The target is methylated-DNA--protein-cysteine methyltransferase, a repair protein that transfers alkyl groups from damaged DNA to one of its own cysteines.

Target sequence: MKNANVYTIMPSKLGDVTLQANEEGLLGIWFETCTTKPDELGTEQASHPVLKQASVELNEYFDGNRQSFDVPLAAKGTDFQKQVWKALTTIPFGETWSYQELANAIGNPKAVRAVGLANGKNPISVIVPCHRVIGKSGKLTGYAGGLERKQALLKLEGIDV

The starting design is a helical minibinder of 83 residues: QFSADDLMDLLAELMRAVPFGQEDEEQAIRIMMMADNGDDPEEFDRQFQEFLRKIRPRFRKFLRNNWYWFDEEELEALRRLLQ

The site centres on the target helix bearing Arg113, Ala114, Leu117, Gly120 and Lys121. Around it lie a patch formed by Thr78, Phe80 and Gln81, the loop containing Thr35, and the stretch from Lys139 to Tyr143. The binder meets this surface mainly through its first two helices. All structures and outcomes here are computed, and none has been checked by experiment. Each variant changes the binder and is compared with the incumbent, the best design up to that point.

## Variant 1: Met15Ser

Met15, in binder helix 1, makes a backbone hydrogen bond to target Lys121. Serine here is predicted to destabilize the complex greatly. It keeps that bond and adds one to the backbone of target Leu117, but the binder shifts, and its Asp5 and Asp9 lose their salt bridges to target Arg113. The bulk of methionine probably helps seat the helix.

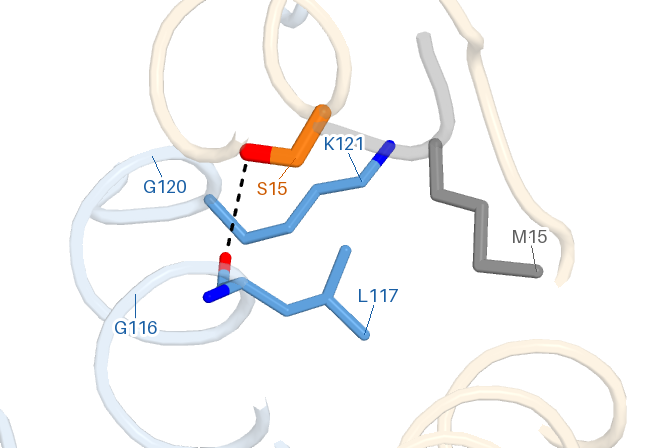
Met15Ser beside target Leu117, Gly120 and Lys121, with the old side chain gray, the new one orange and target residues blue. These views use one predicted model apiece and draw its polar contacts as dashes; a bond that most other predictions lack is treated as absent in the text.

## Variant 2: Pro19Asn

Pro19, in the loop after binder helix 1, only grazes target Thr35 and Lys121. The asparagine variant ranks better and becomes the incumbent. Asn19 is just as marginal a contact, so the interface offers no clear explanation, though removing proline may let the loop relax.

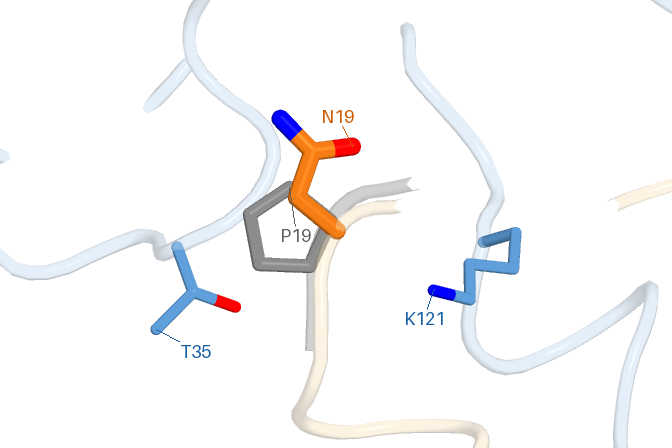
Pro19Asn with target Thr35 and Lys121.

## Variant 3: Ala12Phe

Ala12 in helix 1, which lightly brushes target Leu117, becomes phenylalanine. The ranking hardly moves, and alanine stays. The ring lies against target Arg113, while binder Asp5, Met8 and Asp9 lose salt bridges or packing with that arginine. New contacts elsewhere, including binder Phe62 against target Thr35, may offset these losses.

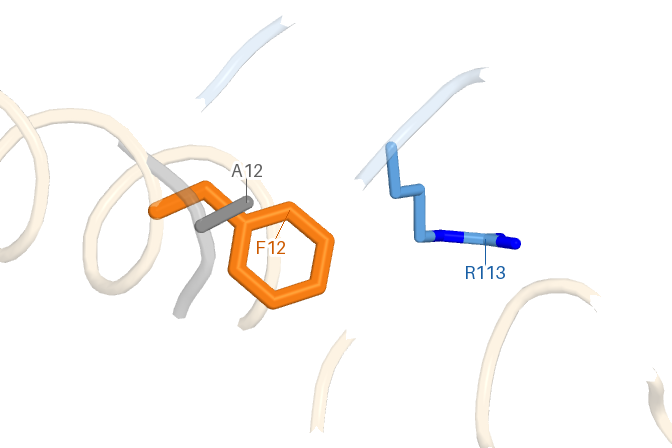
Ala12Phe next to target Arg113.

## Variant 4: Asp39Ala

Asp39 sits in a binder loop and has no lasting contact with the target. With alanine there, the design is inferior by the score. Ala39 makes no steady contact either, so any cause is probably indirect, perhaps a less stable loop or the loss of negative charge near a basic site.

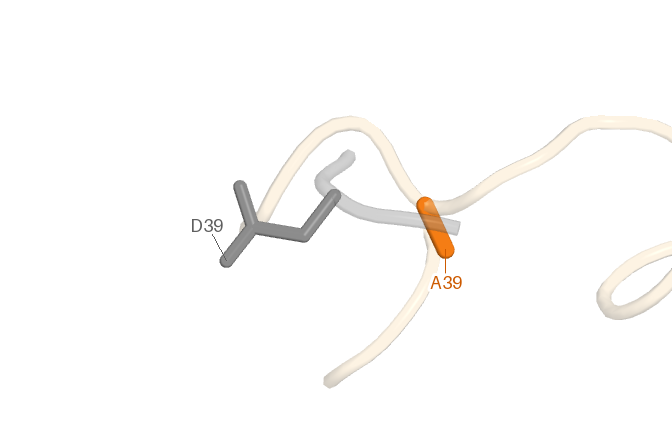
Asp39Ala, with the old binder laid onto the new pose and no target residue near enough to draw.

## Variant 5: Arg16Ser

Arg16 in helix 1 rests against target Leu117 and Gly120. When it is shortened to serine, the modelled interface improves, and the change is carried forward. Ser16 still meets Gly120, while binder Asn19 gains a hydrogen bond to the backbone of target Thr36 and binder Phe62 reaches target Thr35. A small, neutral residue plausibly fits better against a helix that already carries positive charges.

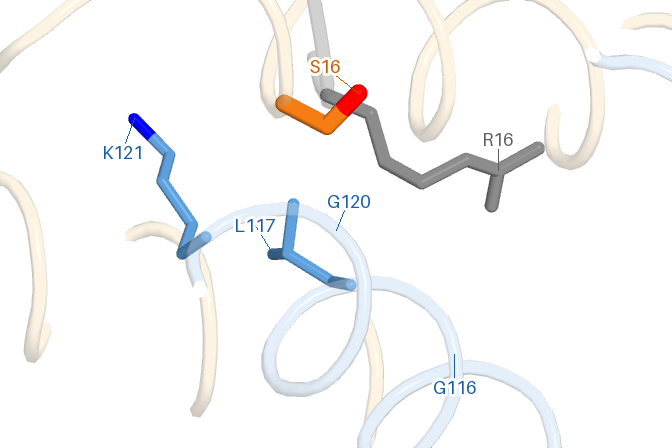
Arg16Ser facing target Gly116, Leu117, Gly120 and Lys121.

## Variant 6: Glu25Leu

Glu25 in helix 2 hydrogen-bonds to target Gln81 and lies along target Lys121, forming a salt bridge with it. Leucine makes the design much less likely to bind, by the model. No reliable pose emerges, so its contacts cannot be read. The likely problem is that a hydrocarbon side chain can supply neither polar interaction.

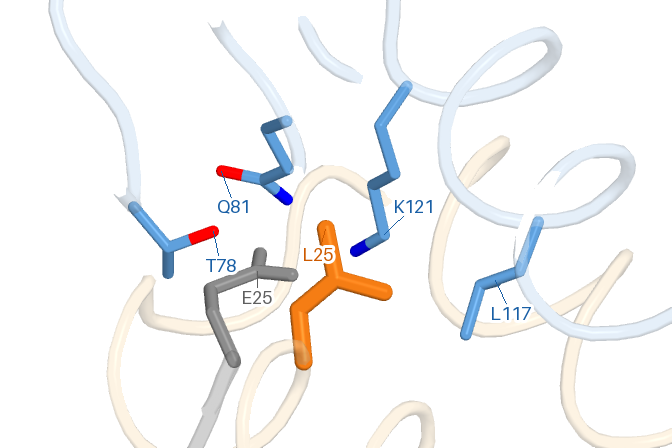
Glu25Leu laid onto the earlier design's pose, near target Thr78, Gln81, Leu117 and Lys121.

## Variant 7: Gln22Glu

Gln22, early in helix 2, skims target Gly77 and Thr78. Glutamate leaves the design level with the incumbent and is not adopted. Glu22 has no persistent target contact, which suggests that this position is too peripheral for the added charge to matter.

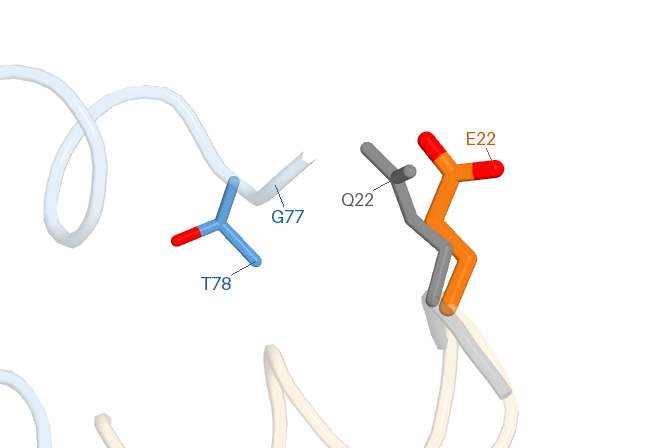
Gln22Glu near target Gly77 and Thr78.

## Variant 8: Ala28Glu and Phe62His

Ala28 in helix 2 is just within reach of target Leu117, and Phe62 in helix 3 leans on target Thr35. With glutamate and histidine in their respective places, the modelled interface deteriorates sharply. Yet Glu28 forms a salt bridge with target Lys121, and His62 still meets Thr35. A carboxylate beside the target's leucine may be costly to desolvate, but the contacts do not explain the drop, and neither change is tested alone.

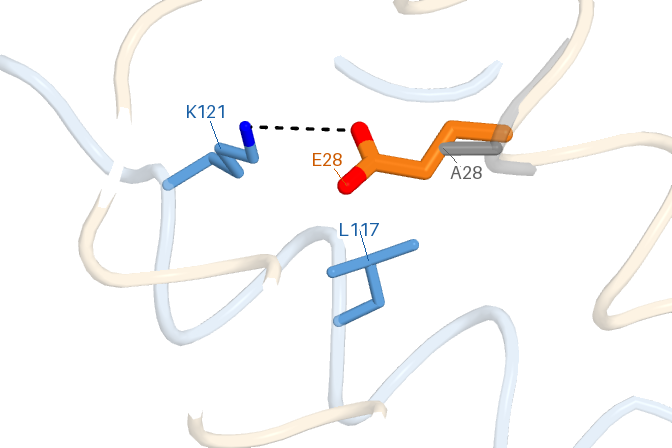
Ala28Glu with target Leu117 and Lys121.

## Variant 9: Glu26Arg

This change reverses the charge of Glu26, a helix 2 residue lying against target Thr78. Predicted stability is essentially unchanged, and the incumbent stands. Arg26 makes the same contact, and binder Met33 picks up target Ala114. The threonine seems to accept a long side chain of either charge.

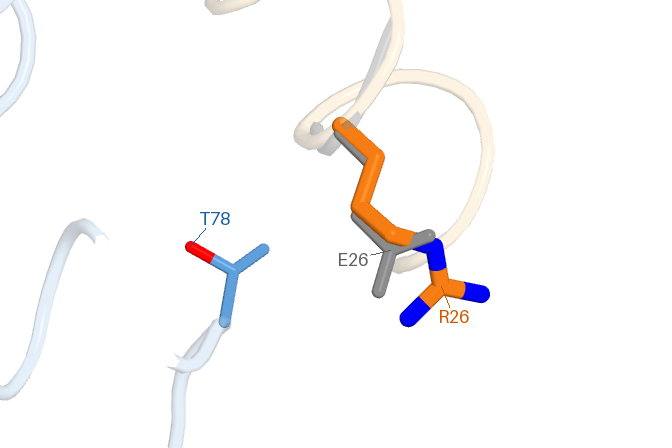
Glu26Arg beside target Thr78.

## Variant 10: Val18Arg

Val18, in the loop between helices 1 and 2, has a backbone hydrogen bond to target Lys121. The arginine variant ranks far worse. The bond survives and binder Met33 gains target Ala114, but binder Phe62 comes away from target Thr35. A long cationic side chain may be unwelcome so near Lys121, or valine may be needed to shape the loop.

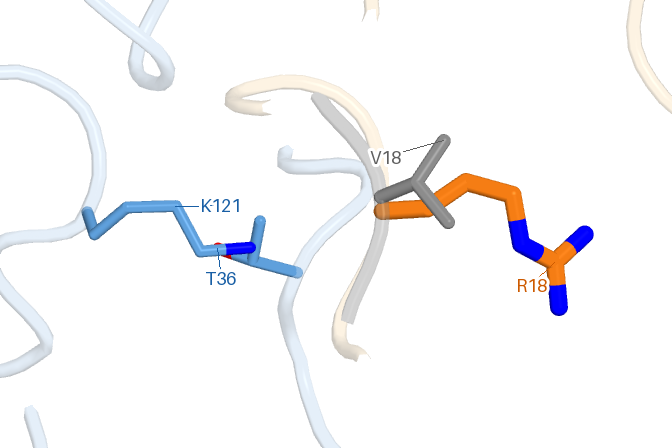
Val18Arg near target Thr36 and Lys121.

## Variant 11: Glu25Asp and Met32Lys

Both changes fall in helix 2, where Glu25 engages target Gln81 and Lys121, and Met32 covers target Arg113 and Ala114. Together they are predicted to destabilize the complex severely. The binder adopts a different pose, with Asp25 scarcely reaching target Thr78 and Lys32 finding no steady partner. Aspartate may be too short, and lysine may be repelled by Arg113, but their effects cannot be separated.

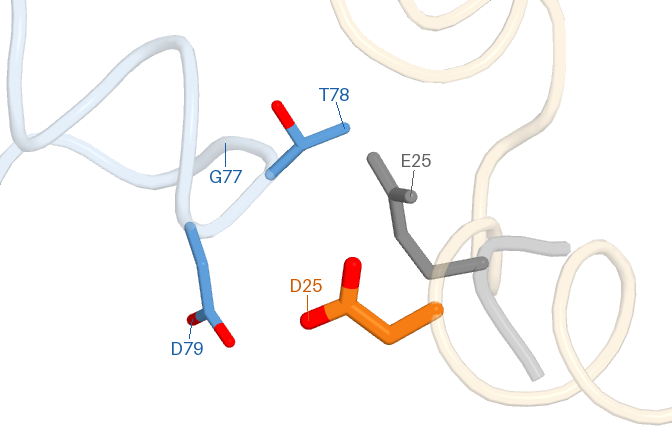
Glu25Asp near target Gly77, Thr78 and Asp79, with the old binder laid onto the new pose.

## Variant 12: Phe2Met and Ala17Met

Phe2, near the binder's amino terminus, has no regular contact with the target, while Ala17 ends helix 1 with a backbone hydrogen bond to target Thr35. The double methionine variant is superior by the score and takes over as incumbent. Met17 keeps the bond and adds packing against Thr35, binder Met33 reaches target Ala114, and Met2 stays off the interface. The added packing is a plausible cause, although neither change can be credited alone.

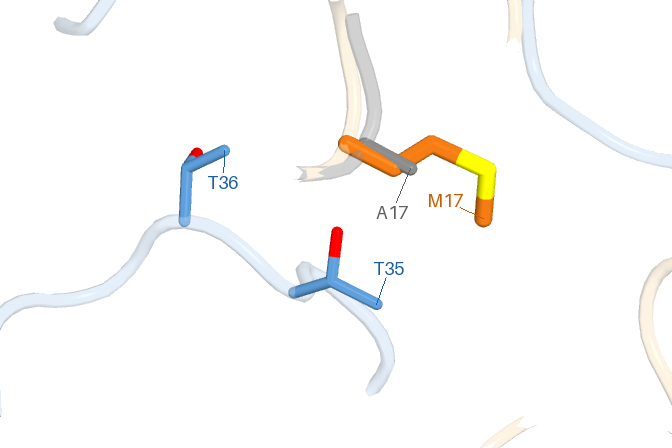
Ala17Met beside target Thr35 and Thr36.

## Variant 13: Met8Leu and Ala12Met

In helix 1, Met8 lies against target Arg113 and Ala12 is at the fringe of target Leu117. With both changed, the design is about as likely to bind as before, by the model, and the pair is dropped. Leu8 retains the Arg113 contact, and Met12 meets both Arg113 and target Gly116. However, binder Asp5 loses its backbone hydrogen bond to the arginine and binder Asp36 its salt bridge. As with Ala12Phe, extra packing appears to come at the expense of polar contacts.

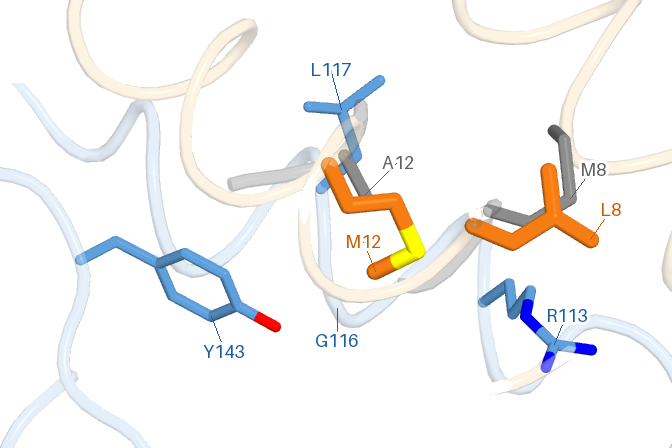
Ala12Met and Met8Leu with target Arg113, Gly116, Leu117 and Tyr143.

## Variant 14: Glu13His and Glu25Phe

Glu13 in helix 1 contacts target Leu140 and hydrogen-bonds to the backbone of target Gly142, while binder Glu25 holds target Gln81 and Lys121. The variant replacing both is far inferior by the score.

His13 keeps the Gly142 bond and lies against target Thr141. Phe25 touches target Gln81, Leu117 and Lys121 but makes neither the hydrogen bond nor the salt bridge, and binder Met17 and Asn19 lose contacts with the target's Thr35 loop. Given Glu25Leu, the missing carboxylate at position 25 is the likelier cause, though His13 may contribute.

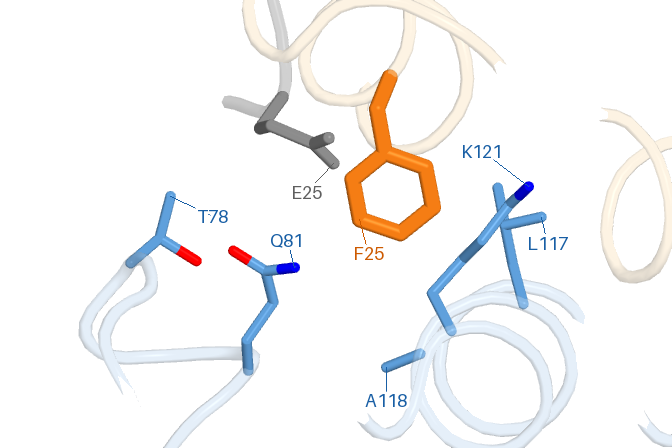
Glu25Phe among target Thr78, Gln81, Leu117, Ala118 and Lys121.

## Variant 15: Met15Phe

In the incumbent, Met15 rests on target Leu117 as well as making its backbone hydrogen bond to target Lys121. Phenylalanine ranks about the same, so methionine remains. Phe15 preserves both interactions. Set beside the serine result, this suggests that the position needs hydrophobic bulk but is flexible about its shape.

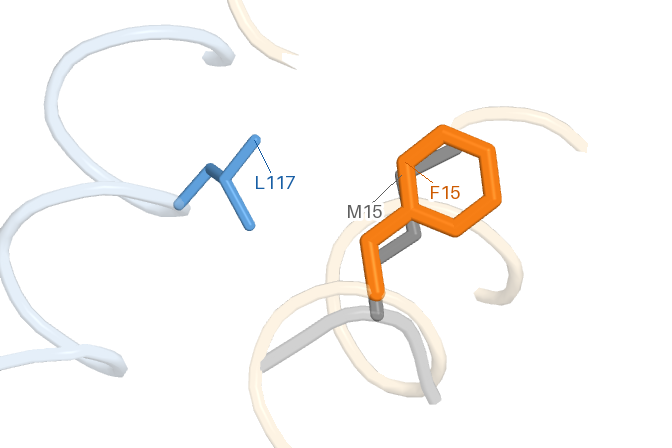
Met15Phe next to target Leu117.

## Variant 16: Gln22Glu and Trp69Arg

Binder Gln22 makes glancing contact with target Thr78, and Trp69 in helix 3 lies across target Thr33 and Thr35. The modelled interface is neither clearly better nor worse for the two changes, and they are not kept. Glu22 again has no steady partner, while Arg69 stays on Thr35 and hydrogen-bonds to the Thr33 backbone. Binder Phe20 gains packing against target Lys121 as binder Met17 loses its packing against Thr35, so the exchanges may cancel.

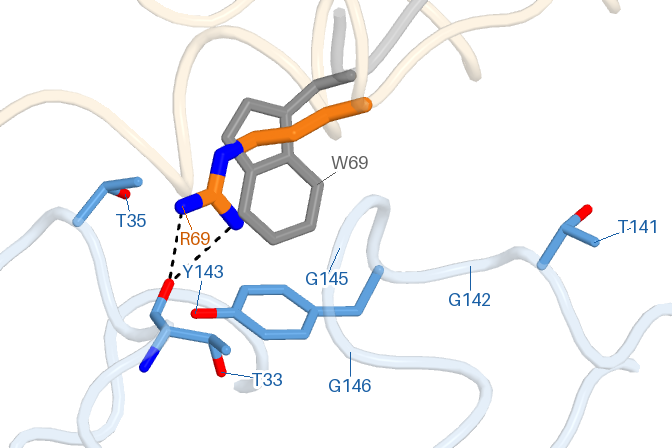
Trp69Arg with target Thr33, Thr35, Gly142 and Tyr143.

## Variant 17: Ala4Glu

Ala4, near the start of helix 1, does not consistently touch the target. Glutamate makes no appreciable difference to the ranking, and the incumbent is retained. Glu4 also stays clear, presumably leaving its charge in solvent.

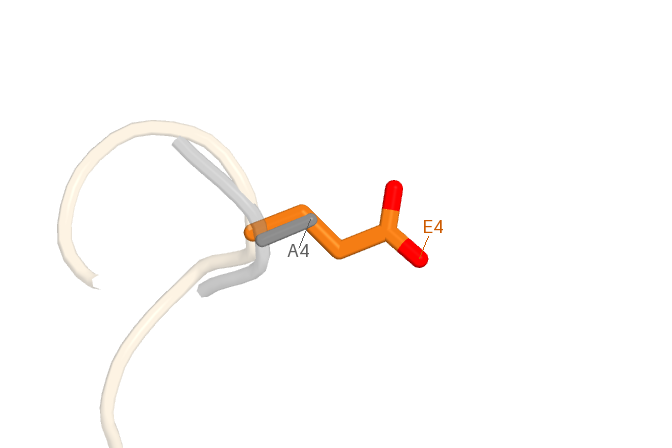
Ala4Glu, with no target residue close enough to be shown.

## The final design and what the target wants

The best design is variant 12, which carries Phe2Met, Arg16Ser, Ala17Met and Pro19Asn. It ranks far better than the start, and its interface is predicted with confidence.

Final sequence: QMSADDLMDLLAELMSMVNFGQEDEEQAIRIMMMADNGDDPEEFDRQFQEFLRKIRPRFRKFLRNNWYWFDEEELEALRRLLQ

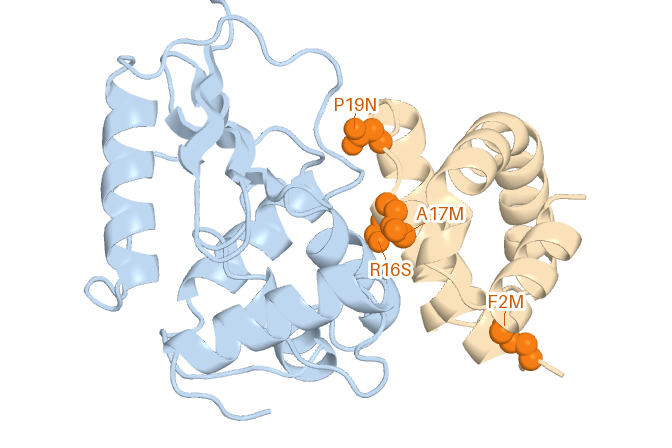
The final complex, with the target pale blue, the binder pale orange and the side chains that differ from the start as orange spheres.

The predictions favor a binder that brings acidic groups to the target's Lys121 and Arg113, with hydrophobic packing between them. The clearest preference is for glutamate at binder position 25, which reaches both target Gln81 and Lys121. Every variant replacing it ranks far worse, although only leucine is tested alone. Binder Asp5, Asp9 and Asp36 surround Arg113, and Asp36 also hydrogen-bonds to the target backbone from Val112 to Ala114. Some salt bridges to Arg113 can apparently be traded for packing, but without net gain.

The packing comes from binder Met8 and Met32 against target Arg113, binder Ile29 and Met33 against target Phe80, and position 15 against target Leu117, where methionine or phenylalanine serves. At binder position 16, opposite target Gly120, the model prefers a small serine to arginine. The target's Thr35 loop is held by binder Met17, Asn19, Phe62 and Trp69, through nonpolar contact and hydrogen bonds involving the backbone. Binder positions 4, 22 and 26 tolerate the charge changes tried.

The predictions argue against shrinking binder Met15 to serine, putting arginine at position 18, or replacing Asp39 with alanine, even though it lies off the interface. Glutamate at 28, lysine at 32 and histidine at 13 or 62 also call for caution, but each appears only in a poorly ranked pair of changes.